Our starting design is a 63-residue minibinder that lays its first helix across a largely helical face of ATP synthase subunit delta, from an Anaerolineae bacterium. Every structure and binding outcome here is computed, not measured.

The target: MSASSEVQVYARAAFETAIKDWLTNLEHIAGAIDRSPDLLKRLADDASSFEVRQAVLTPLMRENIPAPVRNFVFGMLANGDIAVLNDVVAELHSLGAVIGGPKAVLAEVTSAVELTGEERTAIEKRLIDQFGLGLEFRFLVDPEILGGLLIRVGDKLLDTSVASRLASMRQSLGLSG

The starting binder: SDDDVEAIANAIILIILYSIILRLRRRSGREEEKSKEEVIRIALSFYSEYTDEEVDEIVRILV

Folding the sequences together gives this model.
């Protein structure tokens, strides 16, 4: 694994941690609002000052809420967006999976011999086109596999005993043979 | 450093969240389209306490 790959793994892990922390705290607040319609009415009340609405919102936060998360929710309150917090959380969950959020899907590609950089890139592009951007790639070499590629995406194992299917994938990806 | 990586991660998440809010606003009513730079500046200035210098640097990196 190259030094660039090590930096990417570190940055990915930090990102996943931050997204999990954001989601945990946002879900906690959204859940409290969902459980009490009176809270939403008070938070969205145009007749109340921001400070009054802020005082209603603050106890709904976890004690250890990170400042960026707290500031974001106060910004939503100030802009009158607090009613859509649940929709925002749902979208962040969806985008987190695409952008490599809390649960990136592992795509393991095992080959009998080491793949070239061009072959790796072509396979990555094809798998992203097929399964989306939320993939984390791992390339392994196992000389004992029965030819072709063994590809695992998440818990699903693609059948690599079909050499014709692999040749079709290579042709679709534009790999020169 | 770890603090720098976390700050960048939070900045990107803020930009994503504001982008989500904008999309939801367009769905429920009219919202004028904003440039990529404008989205970044609003997300980081209004929804956080980044300095103008920090926002300028993040815009330079992402745009």
């Amino acid at each position: 694994m190259s030094a660039s790959s090590e930096v990417q793994v570190y940055a990915r892990a930090a990102f996943e941690t931050a997204i999990k922390d954001w989601l945990t705290n946002l879900e906690h607040i959204a859940g409290a609002i969902d459980r009490s319609p009176d809270l939403l009415k008070r938070l969205a009340d145009d007749a109340s000052s921001f400070e009054v609405r802020q005082a209603v919102l603050t106890p709904l936060m976890r004690e250890n809420i990170p400042a960026p998360v707290r500031n974001f929710v106060f910004g939503m309150l100030a802009n009158g967006d607090i009613a859509v917090l649940n929709d925002v959380v749902a979208e962040l969950h969806s985008l987190g999976a695409v952008i490599g959020g809390p649960k990136a899907v592992l795509a393991e590609v095992t080959s009998a011999v080491e793949l070239t950089g061009e072959e790796r890139t072509a396979i990555e592009k094809r798998l992203i086109d097929q399964f989306g951007l939320g993939l984390e790639f791992r390339f392994l070499v196992d000389p004992e596999i029965l030819g072709g590629l063994l590809i695992r995406v998440g818990d699903k194992l693609l059948d690599t005993s079909v050499a014709s299917r692999l040749a079709s994938m290579r042709q679709s990806l534009g790999l020169s043979g | 450093s770890d603090d720098d990586v976390e700050a960048i991660a939070n900045a990107i998440i803020l930009i994503i969240l504001y982008s989500i809010i904008l999309r939801l606003r367009r769905r429920s009513g009219r919202e004028e389209e904003k440039s990529k730079e404008e989205v970044i500046r609003i997300a980081l200035s209004f929804y956080s306490e980044y300095t103008d210098e920090e926002v300028d640097e993040i815009v330079r990196i992402l745009v």

That helix meets a hydrophobic patch including the target's Phe15, Trp22, Phe72 and Leu92. The binder's Arg23 and Arg25 pair with target Glu91 and Asp81, and a binder loop lies beside target Gly75 and Asn79. Each step mutates the best binder so far, the parent sequence.

## Step 1: Position 10

We begin with Asn10 to Glu. The asparagine hydrogen-bonds to target Trp22 and touches Pro68. The predicted verdict is essentially unchanged binding, so the parent stays. Glutamate keeps only the Pro68 contact, while binder Ile16 reaches target Leu95. The hydrogen bond seems dispensable.

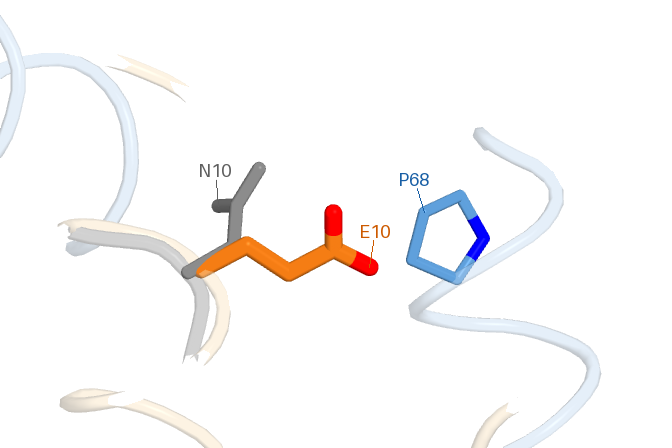
Asn10 to Glu near target Pro68, with the old side chain gray, the new one orange and target residues blue. These views use one predicted model apiece and draw its polar contacts as dashes; the discussion ignores those that don't recur across predictions.

## Step 2: Positions 12, 25, 47 and 49

Next come Ile12 to Val, Arg25 to Val, Tyr47 to Phe and Glu49 to Asp. On the target, Ile12 touches Phe15, Arg25 pairs with Asp81, and Glu49 grazes Asn71. Tyr47 covers Phe72, Gly75 and Met76 and hydrogen-bonds to Asn79. This variant enters as a far poorer predicted binder, with no reliable placement, and is dropped. Losing the salt bridge may contribute, but we cannot separate the mutations.

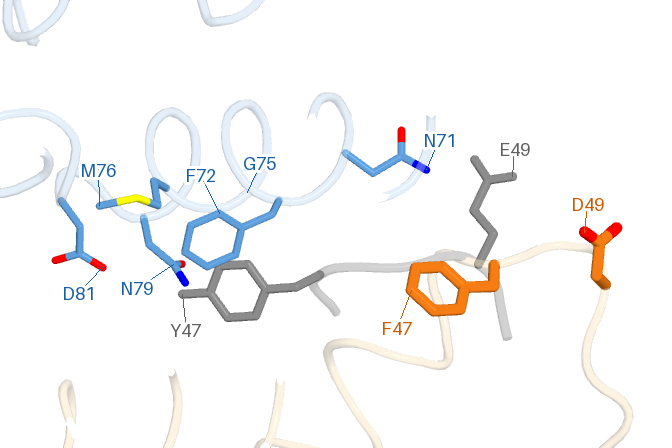
Tyr47 to Phe and Glu49 to Asp, overlaid on the parent's pose near target Asn71, Phe72 and Asn79.

## Step 3: Position 47

Now Tyr47 to Phe alone removes the hydroxyl that bonds to target Asn79. Bottom line: predicted binding is about the same, and we keep the parent. The ring still covers target Phe72, Gly75 and Met76, so packing probably matters more than the hydroxyl.

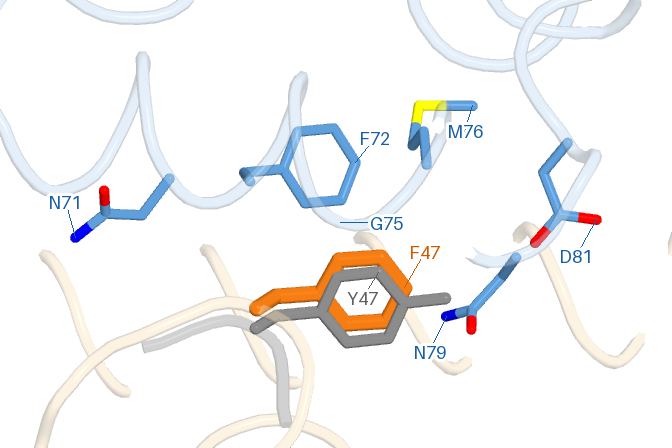
Tyr47 to Phe beside target Phe72, Gly75, Met76 and Asn79.

## Step 4: Positions 12 and 21

Ile12 to Tyr and Ile21 to Asp change residues touching target Phe15, and Phe72 and Met76, respectively. The verdict is sharply reduced predicted binding, and both are discarded. No dependable pose emerges. Burying a charge against hydrophobic side chains is a plausible cost, though the bulkier tyrosine could also contribute.

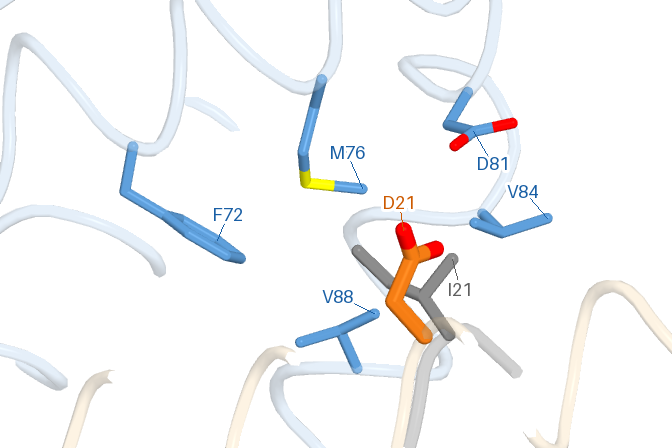
Ile21 to Asp near target Phe72, Met76 and Asp81.

## Step 5: Positions 2, 5, 13 and 25

We combine Asp2 to Ile, Val5 to Phe, Ile13 to Pro and Arg25 to Tyr. On the target, Asp2 hydrogen-bonds to Tyr10, Val5 brushes Tyr10 and Ala14, Ile13 meets Ala18, Ile19 and Trp22, and Arg25 pairs with Asp81. The model rates this binder severely impaired and cannot place it confidently, so the parent stands. Proline may disrupt the helix, and the salt bridge is sacrificed too.

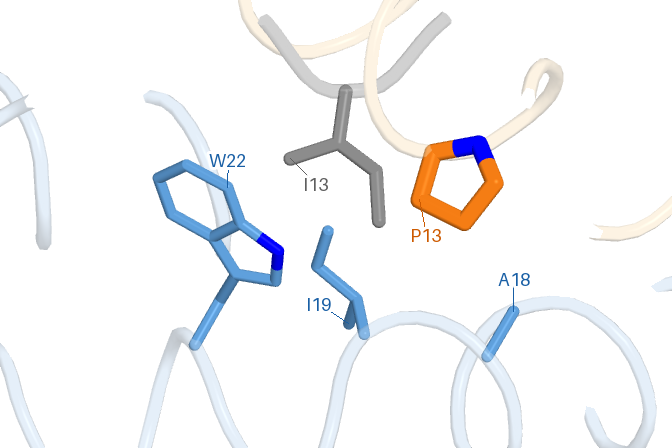
Ile13 to Pro beside target Ala18, Ile19 and Trp22.

## Step 6: Positions 13 and 17

Take Ile13 to Leu with Leu17 to Gln. Both original residues touch target Trp22, and Leu17 also meets Phe72 and Leu92. The upshot is much poorer predicted binding, with no settled pose, and we keep neither. A polar amide in that hydrophobic site is the likelier, though unproven, cause.

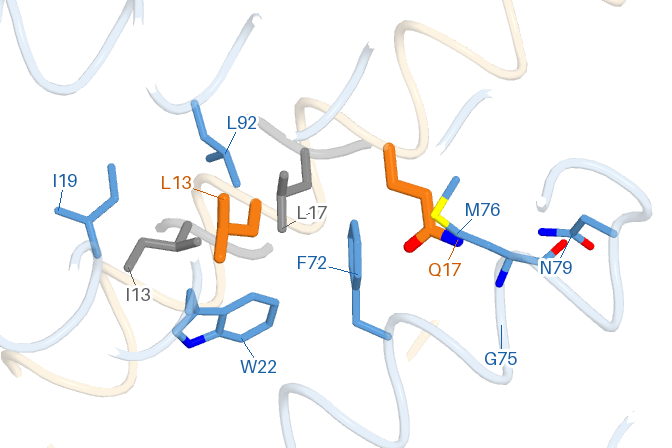
Ile13 to Leu and Leu17 to Gln near target Trp22, Phe72 and Leu92.

## Step 7: Positions 2, 12, 13 and 21

Here we have Asp2 to Val, Ile12 to Leu, Ile13 to Met and Ile21 to Tyr. The originals meet target Tyr10, Phe15, the Trp22 region and the Phe72 region, respectively. The computed verdict is little change, so the parent remains. Val2 lets go and Leu12 only skims Phe15, but Met13 spans Phe15, Ile19, Trp22 and Leu92. Tyr21 keeps the old packing and hydrogen-bonds to target Asn79 and Asp81. Gains and losses may cancel.

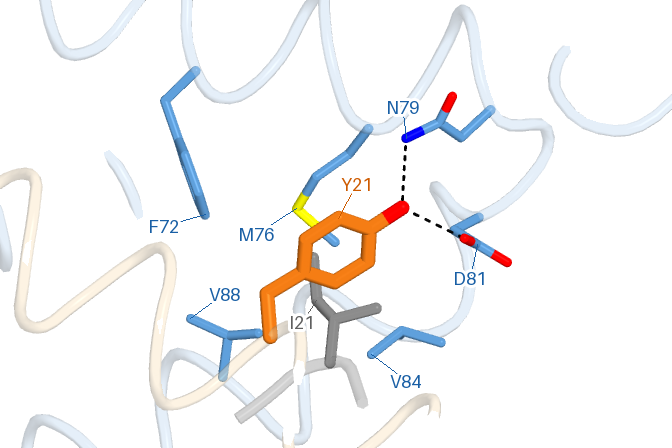
Ile21 to Tyr among target Phe72, Met76, Asn79 and Asp81.

## Step 8: Positions 2, 12, 17 and 20

Consider Asp2 to Glu, Ile12 to Gly, Leu17 to Trp and Ile20 to Phe. The first three sit by target Tyr10, Phe15 and Trp22, while Ile20 meets Val88, Glu91, Leu92 and Leu95. This entry is a far weaker predicted binder, lacking a credible pose, and is set aside. The large rings may crowd the interface, and glycine may loosen the helix.

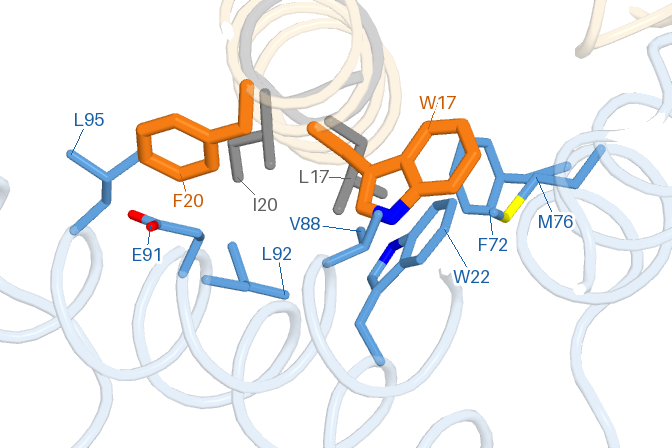
Leu17 to Trp and Ile20 to Phe, overlaid on the parent's pose near target Trp22, Phe72 and Leu92.

## Step 9: Positions 2, 20, 21 and 46

Now come Asp2 to Met, Ile20 to His, Ile21 to Asn and Phe46 to Asn. Asp2 bonds to target Tyr10, the isoleucines cover the Val88 and Phe72 regions, and Phe46 rests against Gly75 and Asn79. In short, predicted binding falls steeply, the pose is uncertain, and nothing is kept. Making several hydrophobic contacts polar at once is a likely reason.

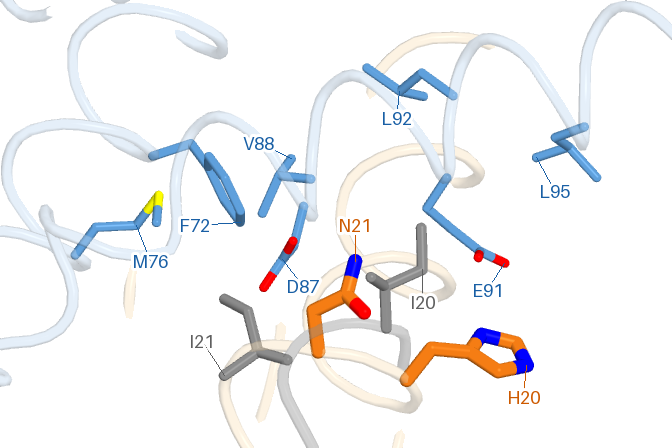
Ile20 to His and Ile21 to Asn near target Phe72, Met76, Val88 and Leu92.

## Step 10: Position 17

Leu17 to Tyr alone changes the residue nestled among target Trp22, Phe72 and Leu92. The verdict is greatly reduced predicted binding, without a trustworthy pose, so leucine stays. Together with the glutamine and tryptophan variants, this suggests a site needing a compact, nonpolar side chain.

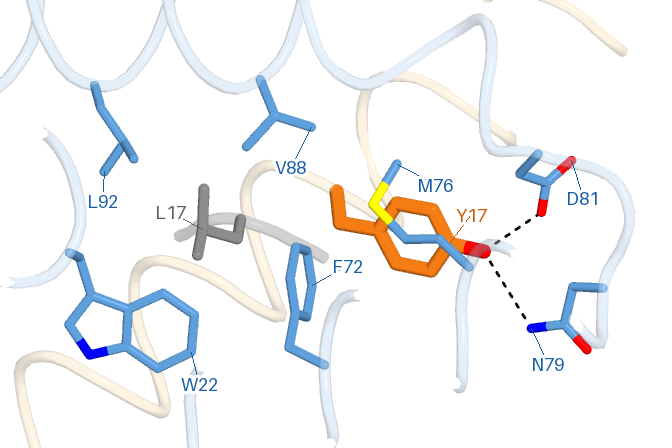
Leu17 to Tyr among target Trp22, Phe72 and Leu92.

## Step 11: Position 20

Ile20 to Val trims a side chain touching target Val88, Glu91, Leu92 and Leu95. We log a roughly equivalent predicted binder and retain the parent. Valine holds only Glu91, while binder Leu17 picks up Val88, perhaps compensating.

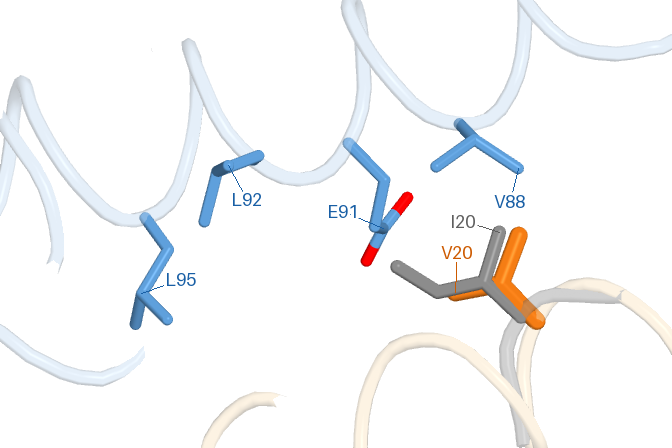
Ile20 to Val near target Val88, Glu91, Leu92 and Leu95.

## Step 12: Position 2

Asp2 to Arg reverses the charge of the residue bonded to target Tyr10. Bottom line: predicted binding hardly moves, and neither does the parent. Arginine merely brushes Tyr10, so this hydrogen bond apparently contributes little.

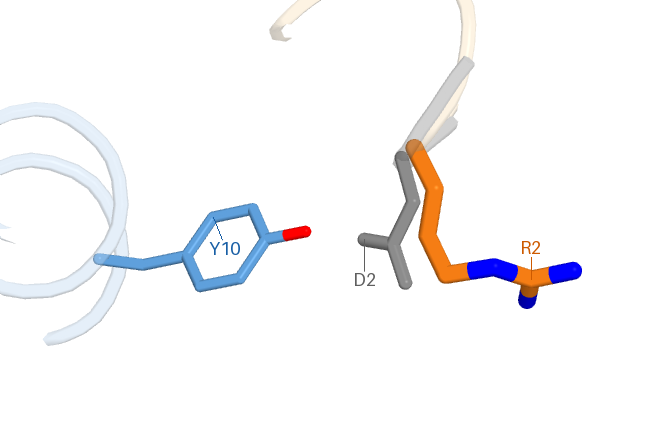
Asp2 to Arg beside target Tyr10.

## Step 13: Position 46

Phe46 to His alters the loop residue lying against target Gly75 and Asn79. The verdict is improved predicted binding, and this becomes the parent sequence. His46 makes a backbone hydrogen bond with Asn79. Binder Tyr47 trades its Asn79 hydrogen bond for packing, and Glu49 settles against target Asn71. A more polar ring may seat the loop better along this polar edge.

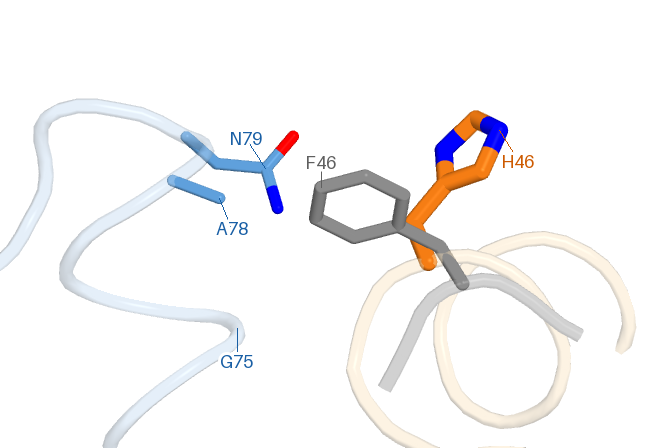
Phe46 to His near target Gly75, Ala78 and Asn79.

## Step 14: Positions 11, 43, 47 and 54

We try Ala11 to Ile, Ala43 to Met, Tyr47 to Phe and Glu54 to Ile. Only Tyr47 has steady contacts, covering target Phe72, Gly75, Met76 and Asn79 and now bonding to Asp81. This one enters as a better predicted binder, and all four mutations carry forward. Met43 takes over Gly75, Met76 and Asn79, while Phe47 shifts toward Pro68 and Asn71, keeping Phe72. Neither new isoleucine engages the target. Broader coverage may explain the gain, but no mutation earns sole credit.

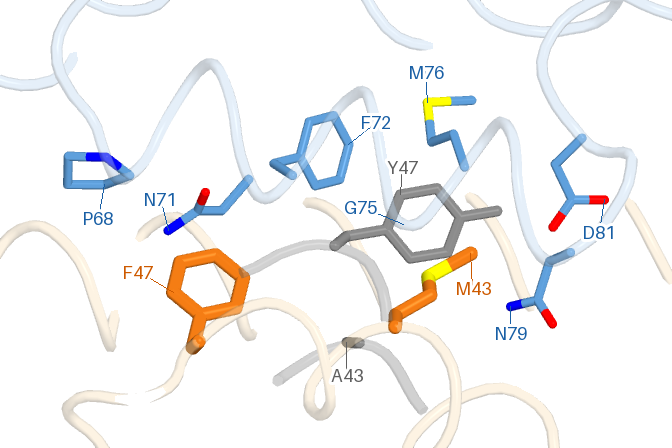
Ala43 to Met and Tyr47 to Phe near target Pro68, Phe72 and Met76, with the old binder overlaid on the new pose.

## Step 15: Positions 5, 14, 18 and 25

Next are Val5 to Ala, Leu14 to Val, Tyr18 to Trp and Arg25 to Glu. On the target, Val5 touches Tyr10, Leu14 meets Trp22 and Phe72, Tyr18 touches Phe72, and Arg25 bonds to Asp81 and the Asn79 backbone. The upshot is far poorer predicted binding, so the parent stands. Val14 and Trp18 retain their contacts, while Ala5 disengages. Glu25 sits near target Asp81, and binder Arg30 and Lys34 lose their bonds around that loop, making charge repulsion the leading suspect.

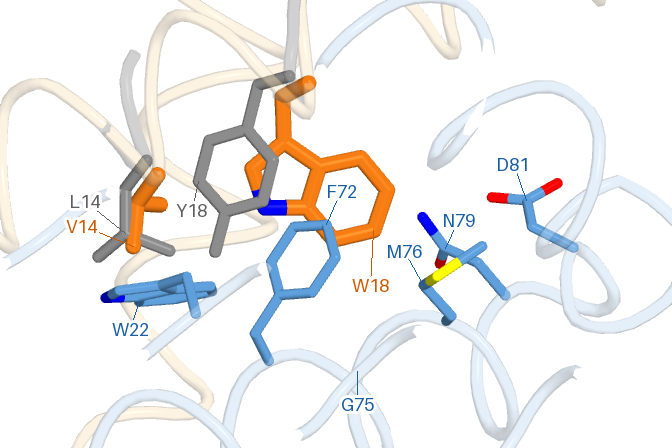
Tyr18 to Trp and Leu14 to Val near target Trp22, Phe72 and Gly75.

## Step 16: Positions 18 and 21

Tyr18 to Leu and Ile21 to Val shrink residues touching target Phe72, with Ile21 also meeting Met76. The verdict is improved predicted binding, and we keep both. Leu18 has no lasting contact and Val21 retains Phe72, while binder Met43 gains Phe72 and Leu24 gains Val88. Smaller side chains may let their neighbors settle, though the contacts alone do not explain the improvement.

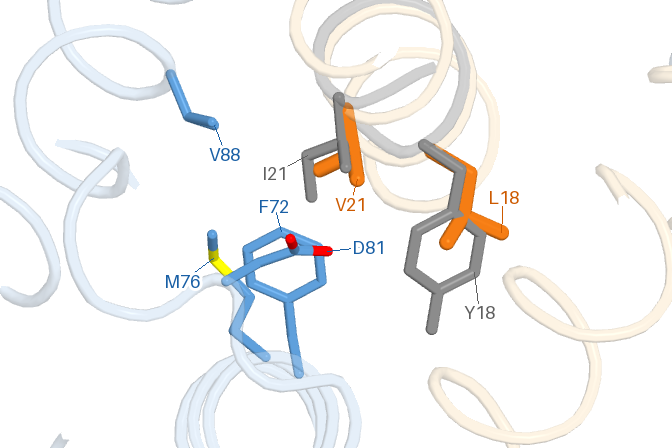
Tyr18 to Leu and Ile21 to Val near target Phe72 and Met76, with the old binder overlaid on the new pose.

## What this target wants

The best design carries the mutations from steps 13, 14 and 16. It has a confidently modelled interface and is predicted to bind far better than the start.

Its sequence: SDDDVEAIANIIILIILLSIVLRLRRRSGREEEKSKEEVIRIMLSHFSEYTDEIVDEIVRILV

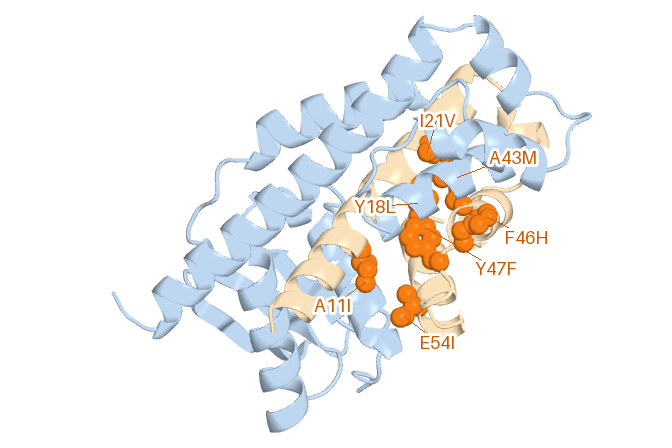
The final complex, with the target pale blue, the binder pale orange and side chains that differ from the start as orange spheres.

The predictions favor a hydrophobic stripe along the binder's first helix. Leu17 sits most strictly constrained among target Trp22, Phe72 and Leu92, flanked by Ile13, Leu14, isoleucine or valine at 20, and Val21. Binder Met43, His46 and Phe47 extend coverage from target Pro68 to Asn79. Around the rim, the models favor positive charge, with binder Arg25 and Arg30 facing target Asp81, and Arg23 and Arg27 facing Glu91. Binder positions 2 and 10 appear forgiving.

The clearest thing to avoid is tyrosine at binder position 17. On evidence from combined mutations, the predictions also discourage glutamine or tryptophan there, bulky rings at 20, small polar residues at 21, proline or glycine within the helix, and negative charge facing target Asp81.